# Editing a nanobody against a biotin carboxyl carrier protein

The target is the biotin carboxyl carrier protein subunit of acetyl-CoA carboxylase from Actinomycetes, possibly a single domain of it. Its binding site spans strands and neighboring loops, mixing small nonpolar patches with polar side chains and exposed backbone. All structures and outcomes here are predictions from a structural model, unverified by experiment.

Target sequence: MTAPMQGTVVKVAVEEGQQVSSGDLIAVLEAMKMENPVTAHKDGTITGLAVEPGAAVTQGTVLAEIKD

Starting nanobody (VHH) sequence: EVQLVESGGGLVQPGGSLRLSCAASGRTPSIFAMAWFRQAPGQEREFVAGIIWFNGSTLYADSVRGRFTNSRDNSKNTLYLQMNSLRAEDTAVYYCAATLKVYPDIPTGPGLYSYWGQGTLVTVSS

The predicted pose of the binder on its target:
């Protein structure tokens, strides 16, 4: 799970170990003065959660991983 | 899981006001959108008002626009529906609903919401 664009994390909607489904909200990024939701690309368990609110990210920054 | 509990329903005269509350608990940081639906006897559930939780953006059904206001409590996971200028046709059981799925717009179909409260009855009658 990587950031789709440069921006700032304003919300993290999941915790380490949380079960998610494809399309679920993972985080919200602020970019270009807009809030952009980031979704799970598949079902699984959140691991390696690597960001907190306030973190600056660029396109491709790893936010978390999803394990089957 | 998300649990939703509605309150604030009751009997009110036409032209009156009520404020409904929906308290959310459980995996509340994961909520994308919440909405109010209503169902009168013999009718399908009808979208009333919805809100995107993280930014507060709202949508209203045409039948309630200008009379009802959705709002959220920043310190609690509580959605409110302020209902003003109530009419007999507003009589229904009002349900709070939530979804964790991200949509391009506030979902208006009841099938797009995974979590529901038990409902609170609003009766508008002389």
């Amino acid at each position: 799970m990587t950031a789709p664009m440069q921006g700032t994390v304003v919300k993290v909607a999941v915790e380490e170990g949380q079960q998610v489904s494809s399309g679920d909200l993972i985080a919200v990024l602020e970019a270009m003065k807009m809030e952009n939701p980031v979704t799970a690309h598949k079902d699984g368990t959140i691991t390696g959660l690597a960001v907190e609110p306030g973190a600056a990210v660029t396109q491709g920054t790893v936010l978390a991983e999803i394990k089957d | 899981e998300v649990q939703l509990v509605e309150s604030g329903g009751g009997l009110v005269q036409p032209g009156g006001s009520l404020r409904l509350s929906c308290a959310a608990s459980g995996r509340t940081p994961s909520i994308f959108a919440m909405a109010w639906f209503r169902q009168a006897p013999g009718q399908e559930r009808e979208f009333v008002a919805g809100i995107i939780w993280f930014n507060g953006s709202t949508l209203y059904a045409d039948s309630v626009r200008g009379r009802f206001t959705n709002s959220r409590d920043n310190s609690k996971n509580t959605l409110y529906l302020q209902m003003n200028s109530l009419r007999a046709e507003d009589t229904a059981v009002y349900y709070c609903a939530a979804t964790l799925k991200v949509y391009p717009d506030i979902p208006t179909g009841p099938g797009l919401y995974s979590y529901w409260g038990q409902g609170t009855l609003v009766t508008v009658s002389s």

Numbering runs sequentially along each chain, with no antibody scheme. Every edit is in the nanobody, and each variant is compared with the parent, the best design so far.

## Arg27→Glu/Val102→Ser

The predicted consequence of Arg27→Glu/Val102→Ser is greatly weakened binding. In the parent, CDR1's Arg27 rests against target Gln18 and hydrogen-bonds to the backbone of Gln19. CDR3's Val102 makes a backbone hydrogen bond with target Gly23 and packs against Leu25, Pro37 and Thr39. The variant cannot be placed reliably on the target. Either the charge reversal or the lost nonpolar packing could be responsible.

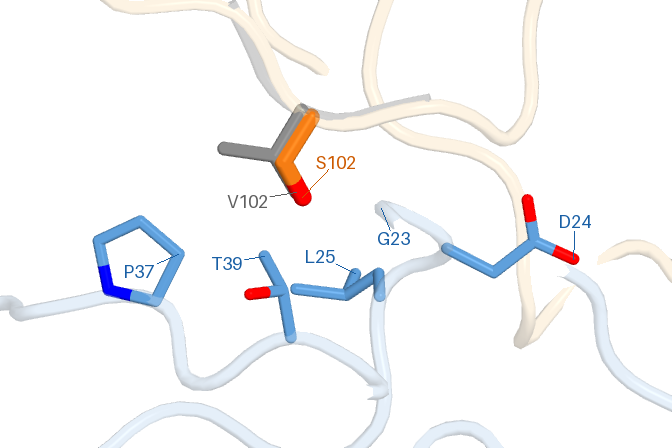
Val102→Ser laid onto the parent's pose, with the old side chain gray, the new one orange, and target Gly23, Asp24, Leu25, Pro37 and Thr39 blue. In every panel, a dashed line is a polar contact in that particular model; some don't hold up in repeat predictions, and the text doesn't count them.

## Ser30→Ala/Trp53→His

With Ser30→Ala/Trp53→His in place, predicted binding is far weaker than the parent's. Ser30, in CDR1, hydrogen-bonds to target Gln18 and the backbone of Ala13, while Trp53, in CDR2, only grazes target Lys11. No dependable pose remains. Loss of the serine hydroxyl is a plausible cause, though the edits are not separated.

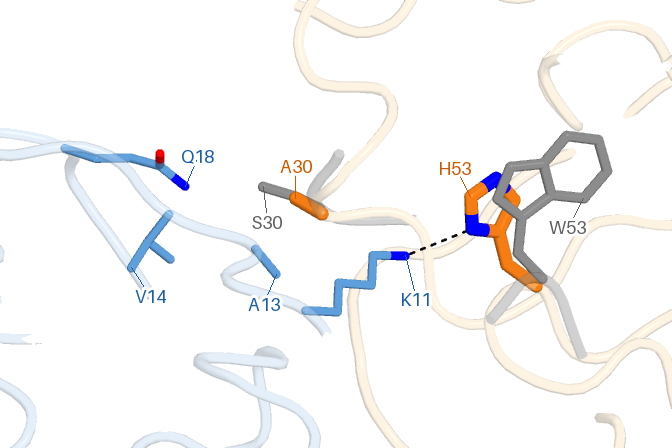
Ser30→Ala/Trp53→His near target Lys11, Ala13, Val14 and Gln18.

## Pro29→Tyr/Val102→Ile

The Pro29→Tyr/Val102→Ile variant is dropped, as it is expected to bind much worse. Pro29, in CDR1, makes a backbone hydrogen bond to target Lys11, and Val102 sits against the target's Leu25 patch. Both replacements add bulk, and either might explain why the model finds no convincing pose.

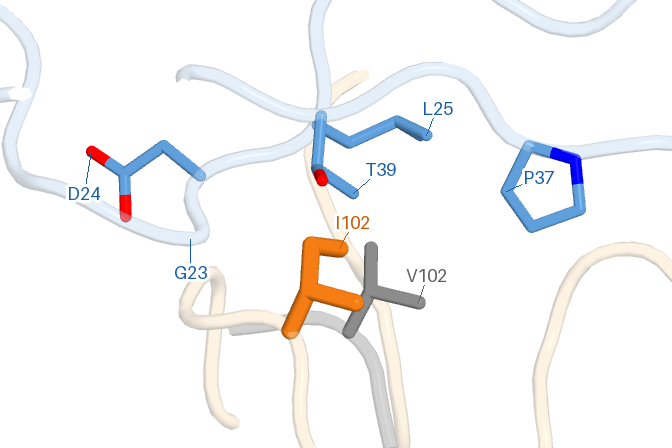
Val102→Ile near target Gly23, Leu25, Pro37 and Thr39.

## Pro29→Ala/Lys101→Arg

Set against the parent, Pro29→Ala/Lys101→Arg shows superior predicted binding. Ala29 keeps the backbone hydrogen bond to target Lys11. In CDR3, Arg101 still hydrogen-bonds to the backbone of target Ser22 and lies against Gly23, but lacks the salt bridge that lysine made with Asp24. These contacts do not explain the gain, and neither edit can be credited alone. Both are carried forward.

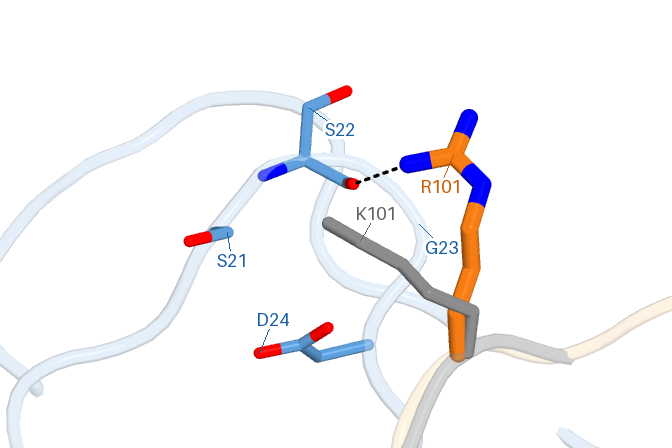
Lys101→Arg near target Ser21, Ser22, Gly23 and Asp24.

## Val102→Met

The computed consequence of Val102→Met is sharply weakened binding. Valine's packing against target Leu25, Pro37 and Thr39 gives way to an uncertain pose. Methionine is also nonpolar but longer and more flexible, which suggests that this patch selects for shape as well as hydrophobicity.

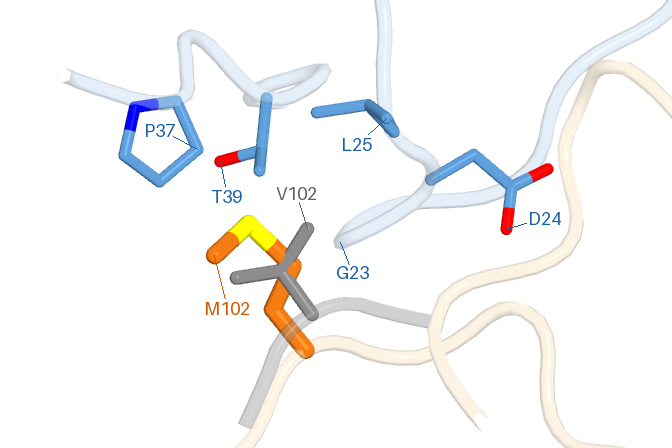
Val102→Met near target Gly23, Leu25, Pro37 and Thr39.

## Ser30→Asn

With Ser30→Asn in place, binding is predicted to be much weaker. The model no longer settles on a pose. Asparagine can form hydrogen bonds, but its larger amide probably cannot reproduce the geometry of serine's hydroxyl between target Ala13 and Gln18.

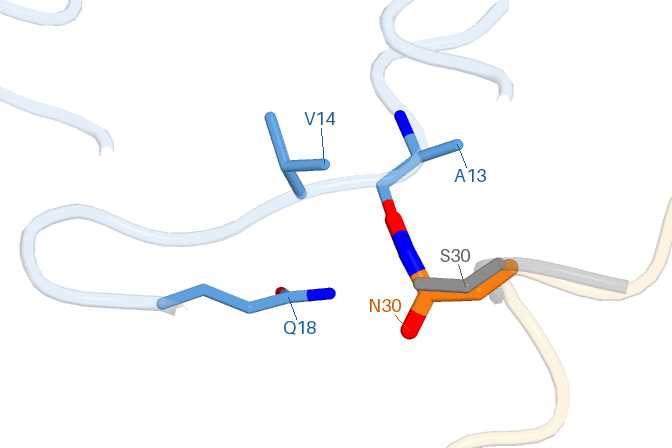
Ser30→Asn near target Ala13, Val14 and Gln18.

## Val102→Tyr

The Val102→Tyr variant is set aside, with far worse predicted binding. No trustworthy pose emerges. A large ring probably cannot fit where valine meets target Leu25, Pro37 and Thr39 while the backbone stays within hydrogen-bonding distance of Gly23.

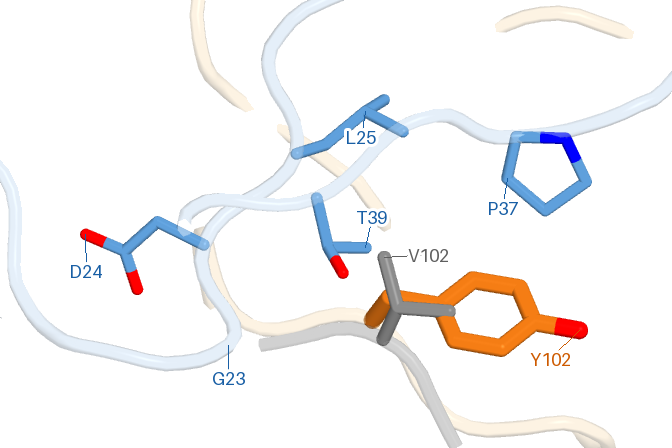
Val102→Tyr near target Gly23, Leu25, Pro37 and Thr39.

## Leu100→Phe

Compared with the parent, Leu100→Phe proves superior in modelled binding. This CDR3 residue keeps its backbone hydrogen bond with target Leu25, and the new ring adds packing against Asp24. CDR1 adjusts too. Arg27 loses its bond to the backbone of target Gln19 but gains a salt bridge with Glu15 and a hydrogen bond to Gln18, while Ala29 settles against target Ala13. The ring may help both by covering more surface and by reseating the nanobody. This variant becomes the parent.

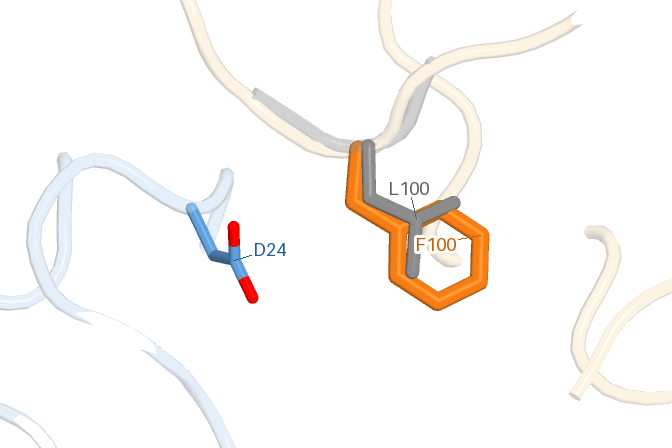
Leu100→Phe beside target Asp24.

## Phe54→Tyr/Thr108→Val

The predicted consequence of Phe54→Tyr/Thr108→Val is preserved binding. In CDR2, Tyr54 lies against target Val28, Glu35 and Pro37, just as phenylalanine does. Position 108, in CDR3, makes no lasting target contact with either side chain. The parent stays.

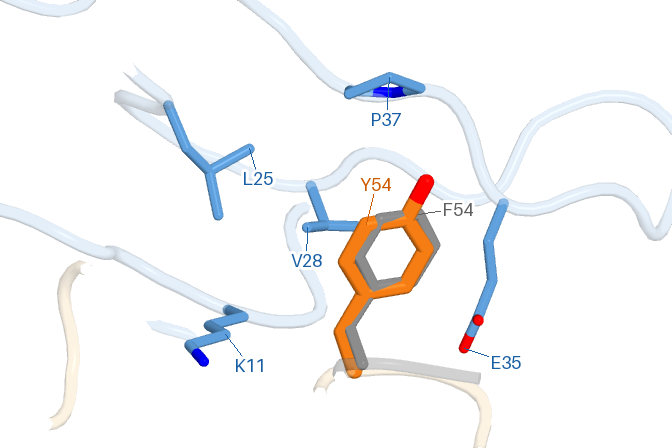
Phe54→Tyr near target Lys11, Leu25, Val28, Glu35 and Pro37.

## Phe54→Tyr

With Phe54→Tyr alone in place, expected binding is about the same as the parent's. The ring still covers target Val28, Glu35 and Pro37, and the added hydroxyl gains no hydrogen bond to the target. The shared ring seems to do the work, and Phe54 is retained.

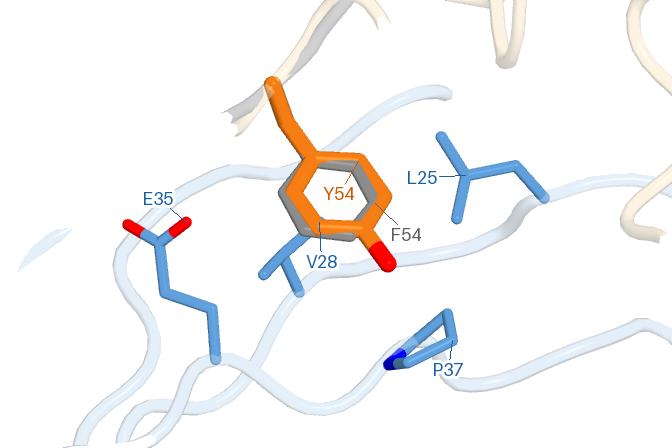
Phe54→Tyr near target Leu25, Val28, Glu35 and Pro37.

## Thr108→Val

The Thr108→Val variant brings no predicted gain or loss and is not kept. Exchanging a hydroxyl for a methyl group preserves the shape, and neither residue steadily touches the target.

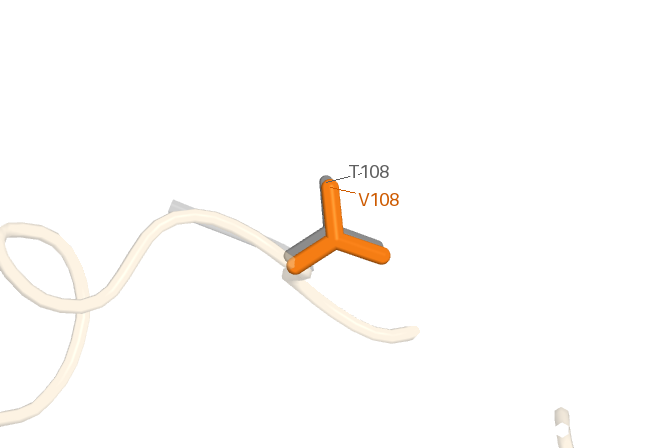
Thr108→Val, with no target residue close enough to draw.

## Ser30→Lys

Set against the parent, Ser30→Lys is far inferior in predicted binding. Serine's hydrogen bonds to target Ala13 and Gln18 give way to an unresolved pose. Although the target has acidic residues nearby, a long, charged side chain appears unable to replace a short hydroxyl here.

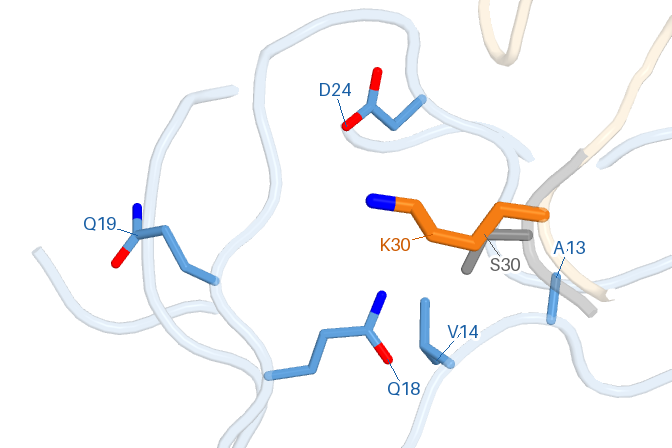
Ser30→Lys near target Ala13, Val14, Gln18, Gln19 and Asp24.

## Phe54→Tyr/Leu112→Gln

The modelled consequence of Phe54→Tyr/Leu112→Gln is essentially unchanged binding. Tyr54 maintains the packing against target Val28, Glu35 and Pro37, and CDR3 position 112 has no stable target contact before or after. Ala29 loses its packing against target Ala13 at no evident cost. Neither edit is adopted.

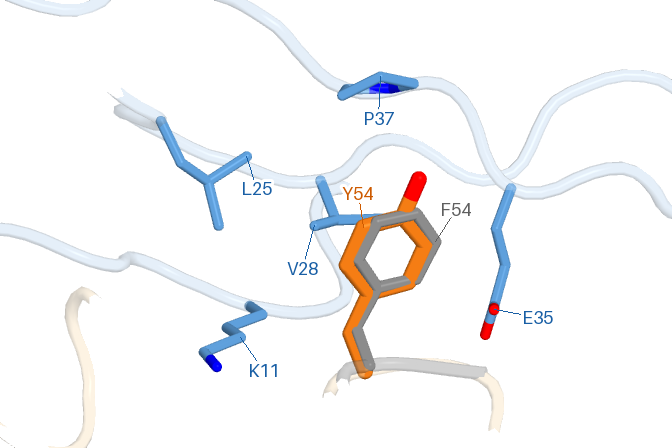
Phe54→Tyr near target Lys11, Leu25, Val28, Glu35 and Pro37.

## Gly111→Ser

With Gly111→Ser in place, predicted binding roughly matches the parent's. Neither residue engages the target consistently, and this part of CDR3 apparently accommodates a small side chain. Glycine stays.

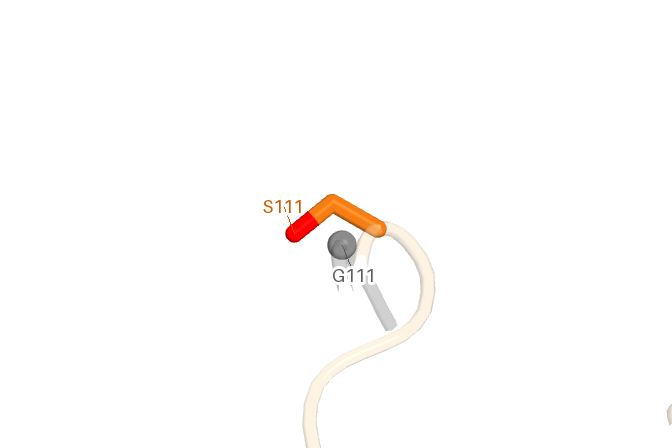
Gly111→Ser, with no target residue within drawing range.

## Asp105→Gly

The Asp105→Gly variant offers neither gain nor loss in computed binding. The edit removes a negative charge from CDR3, but neither aspartate nor glycine has a steady partner on the target. The parent is unchanged.

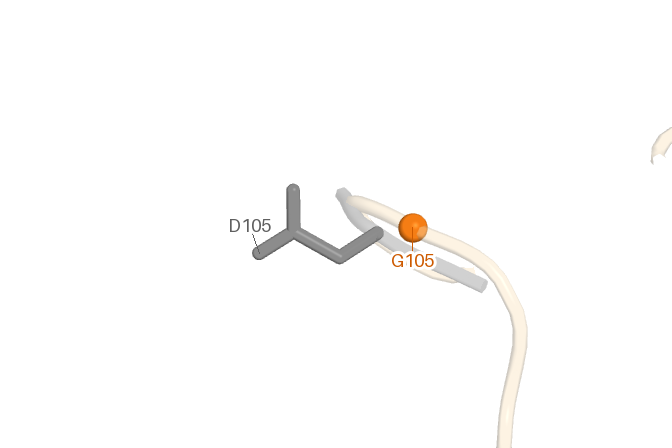
Asp105→Gly, with no target residue near enough to show.

## Leu112→Gln

Compared with the parent, Leu112→Gln is practically indistinguishable in predicted binding and is not kept. Polar glutamine, like leucine, makes no persistent target contact. Ala29 again slips off target Ala13, suggesting that this packing contributes little.

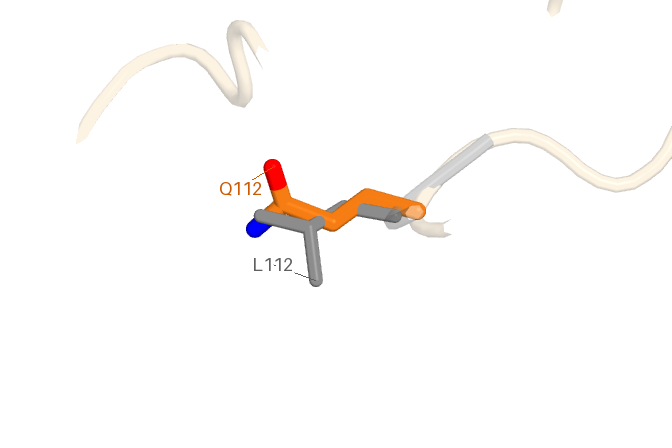
Leu112→Gln, with no target residue close enough to draw.

## Phe100→Ile

The expected consequence of Phe100→Ile is severely weakened binding. Phenylalanine packs against target Asp24 and pairs its backbone with Leu25, whereas isoleucine yields no reliable pose. Because leucine also supports a pose, losing the ring is an incomplete explanation. Isoleucine branches right beside the backbone, which may disturb that pairing. Phe100 stays.

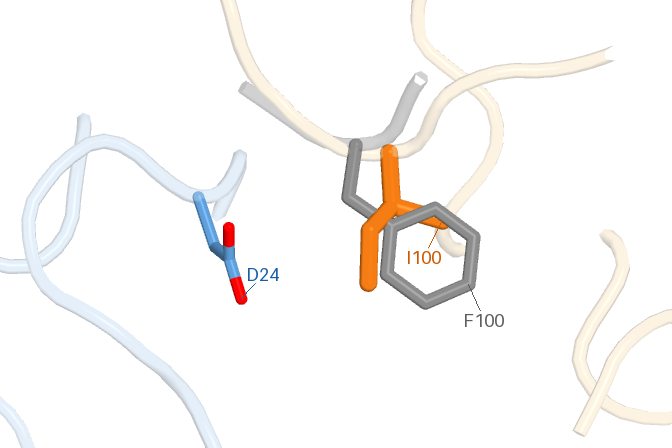
Phe100→Ile beside target Asp24.

## Phe32→Tyr

With Phe32→Tyr in place, modelled binding is about level with the parent's. In CDR1, phenylalanine only brushes target Leu25, while tyrosine packs against it. The fuller contact brings no clear benefit, so the edit is not adopted.

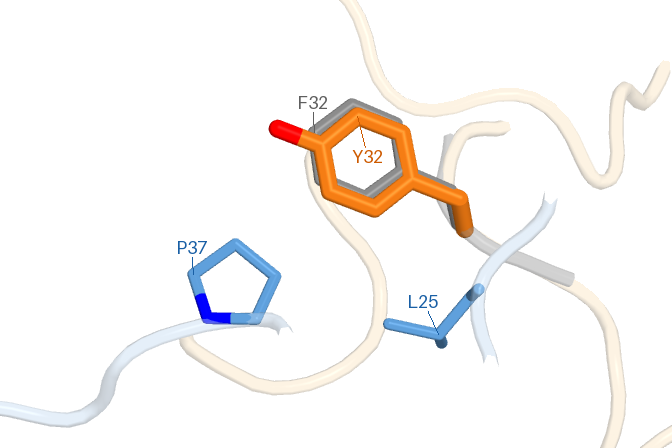
Phe32→Tyr near target Leu25 and Pro37.

## Trp53→Glu

The Trp53→Glu variant is kept, as it is predicted to bind better. Tryptophan makes only glancing contact with target Lys11, and glutamate has no steady target contact at all. Removing a bulky, little-used ring or placing a negative charge near the lysine might help, but no stable salt bridge appears, and the contacts leave the gain unexplained.

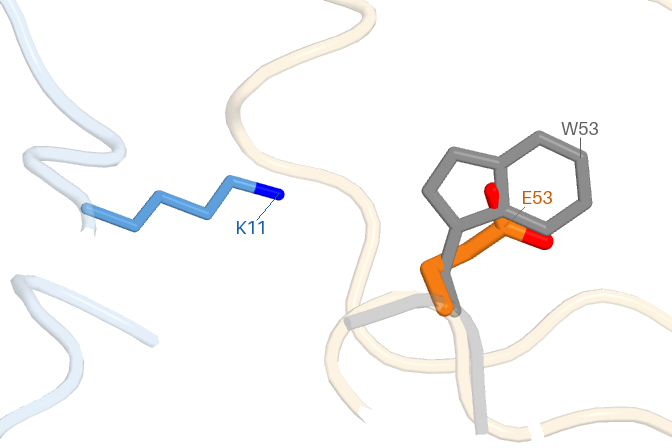
Trp53→Glu near target Lys11.

## The resulting design

The best design carries Pro29→Ala/Trp53→Glu/Leu100→Phe/Lys101→Arg. It is predicted to bind far better than the starting nanobody, with moderate confidence in the modelled interface.

Final sequence: EVQLVESGGGLVQPGGSLRLSCAASGRTASIFAMAWFRQAPGQEREFVAGIIEFNGSTLYADSVRGRFTNSRDNSKNTLYLQMNSLRAEDTAVYYCAATFRVYPDIPTGPGLYSYWGQGTLVTVSS

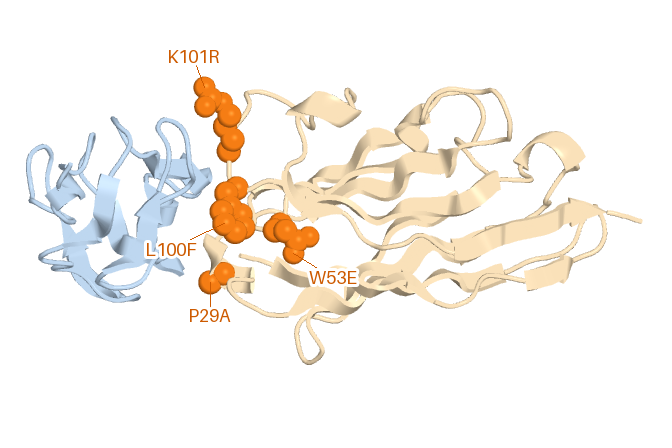
The whole final complex, with the target pale blue, the nanobody pale orange and the side chains that differ from the start as orange spheres.

## What this target wants from a binder

The predictions favor a CDR3 whose residues 100 to 102 hydrogen-bond to the target backbone at Ser22, Gly23 and Leu25. Position 100 does best with phenylalanine against target Asp24, accepts leucine and fares badly with isoleucine. Position 101 works with arginine along target Gly23, even without a salt bridge. Position 102 favors compact valine against target Leu25, Pro37 and Thr39. Methionine and tyrosine are best avoided there, while serine and isoleucine fare poorly in paired edits.

In CDR1, the model favors serine at position 30, whose hydroxyl links target Ala13 and Gln18, and strongly disfavors asparagine and lysine. Arg27 complements target Glu15 and Gln18, and Ala29 reaches target Lys11 through its backbone, although neither position is varied alone.

In CDR2, either phenylalanine or tyrosine at position 54 covers target Val28, Glu35 and Pro37, and glutamate is favored over tryptophan at 53. The edits tried at nanobody positions 32, 105, 108, 111 and 112 make little predicted difference. Above all, the predictions favor keeping the small, closely fitted side chains at 30 and 102, where added bulk is costly.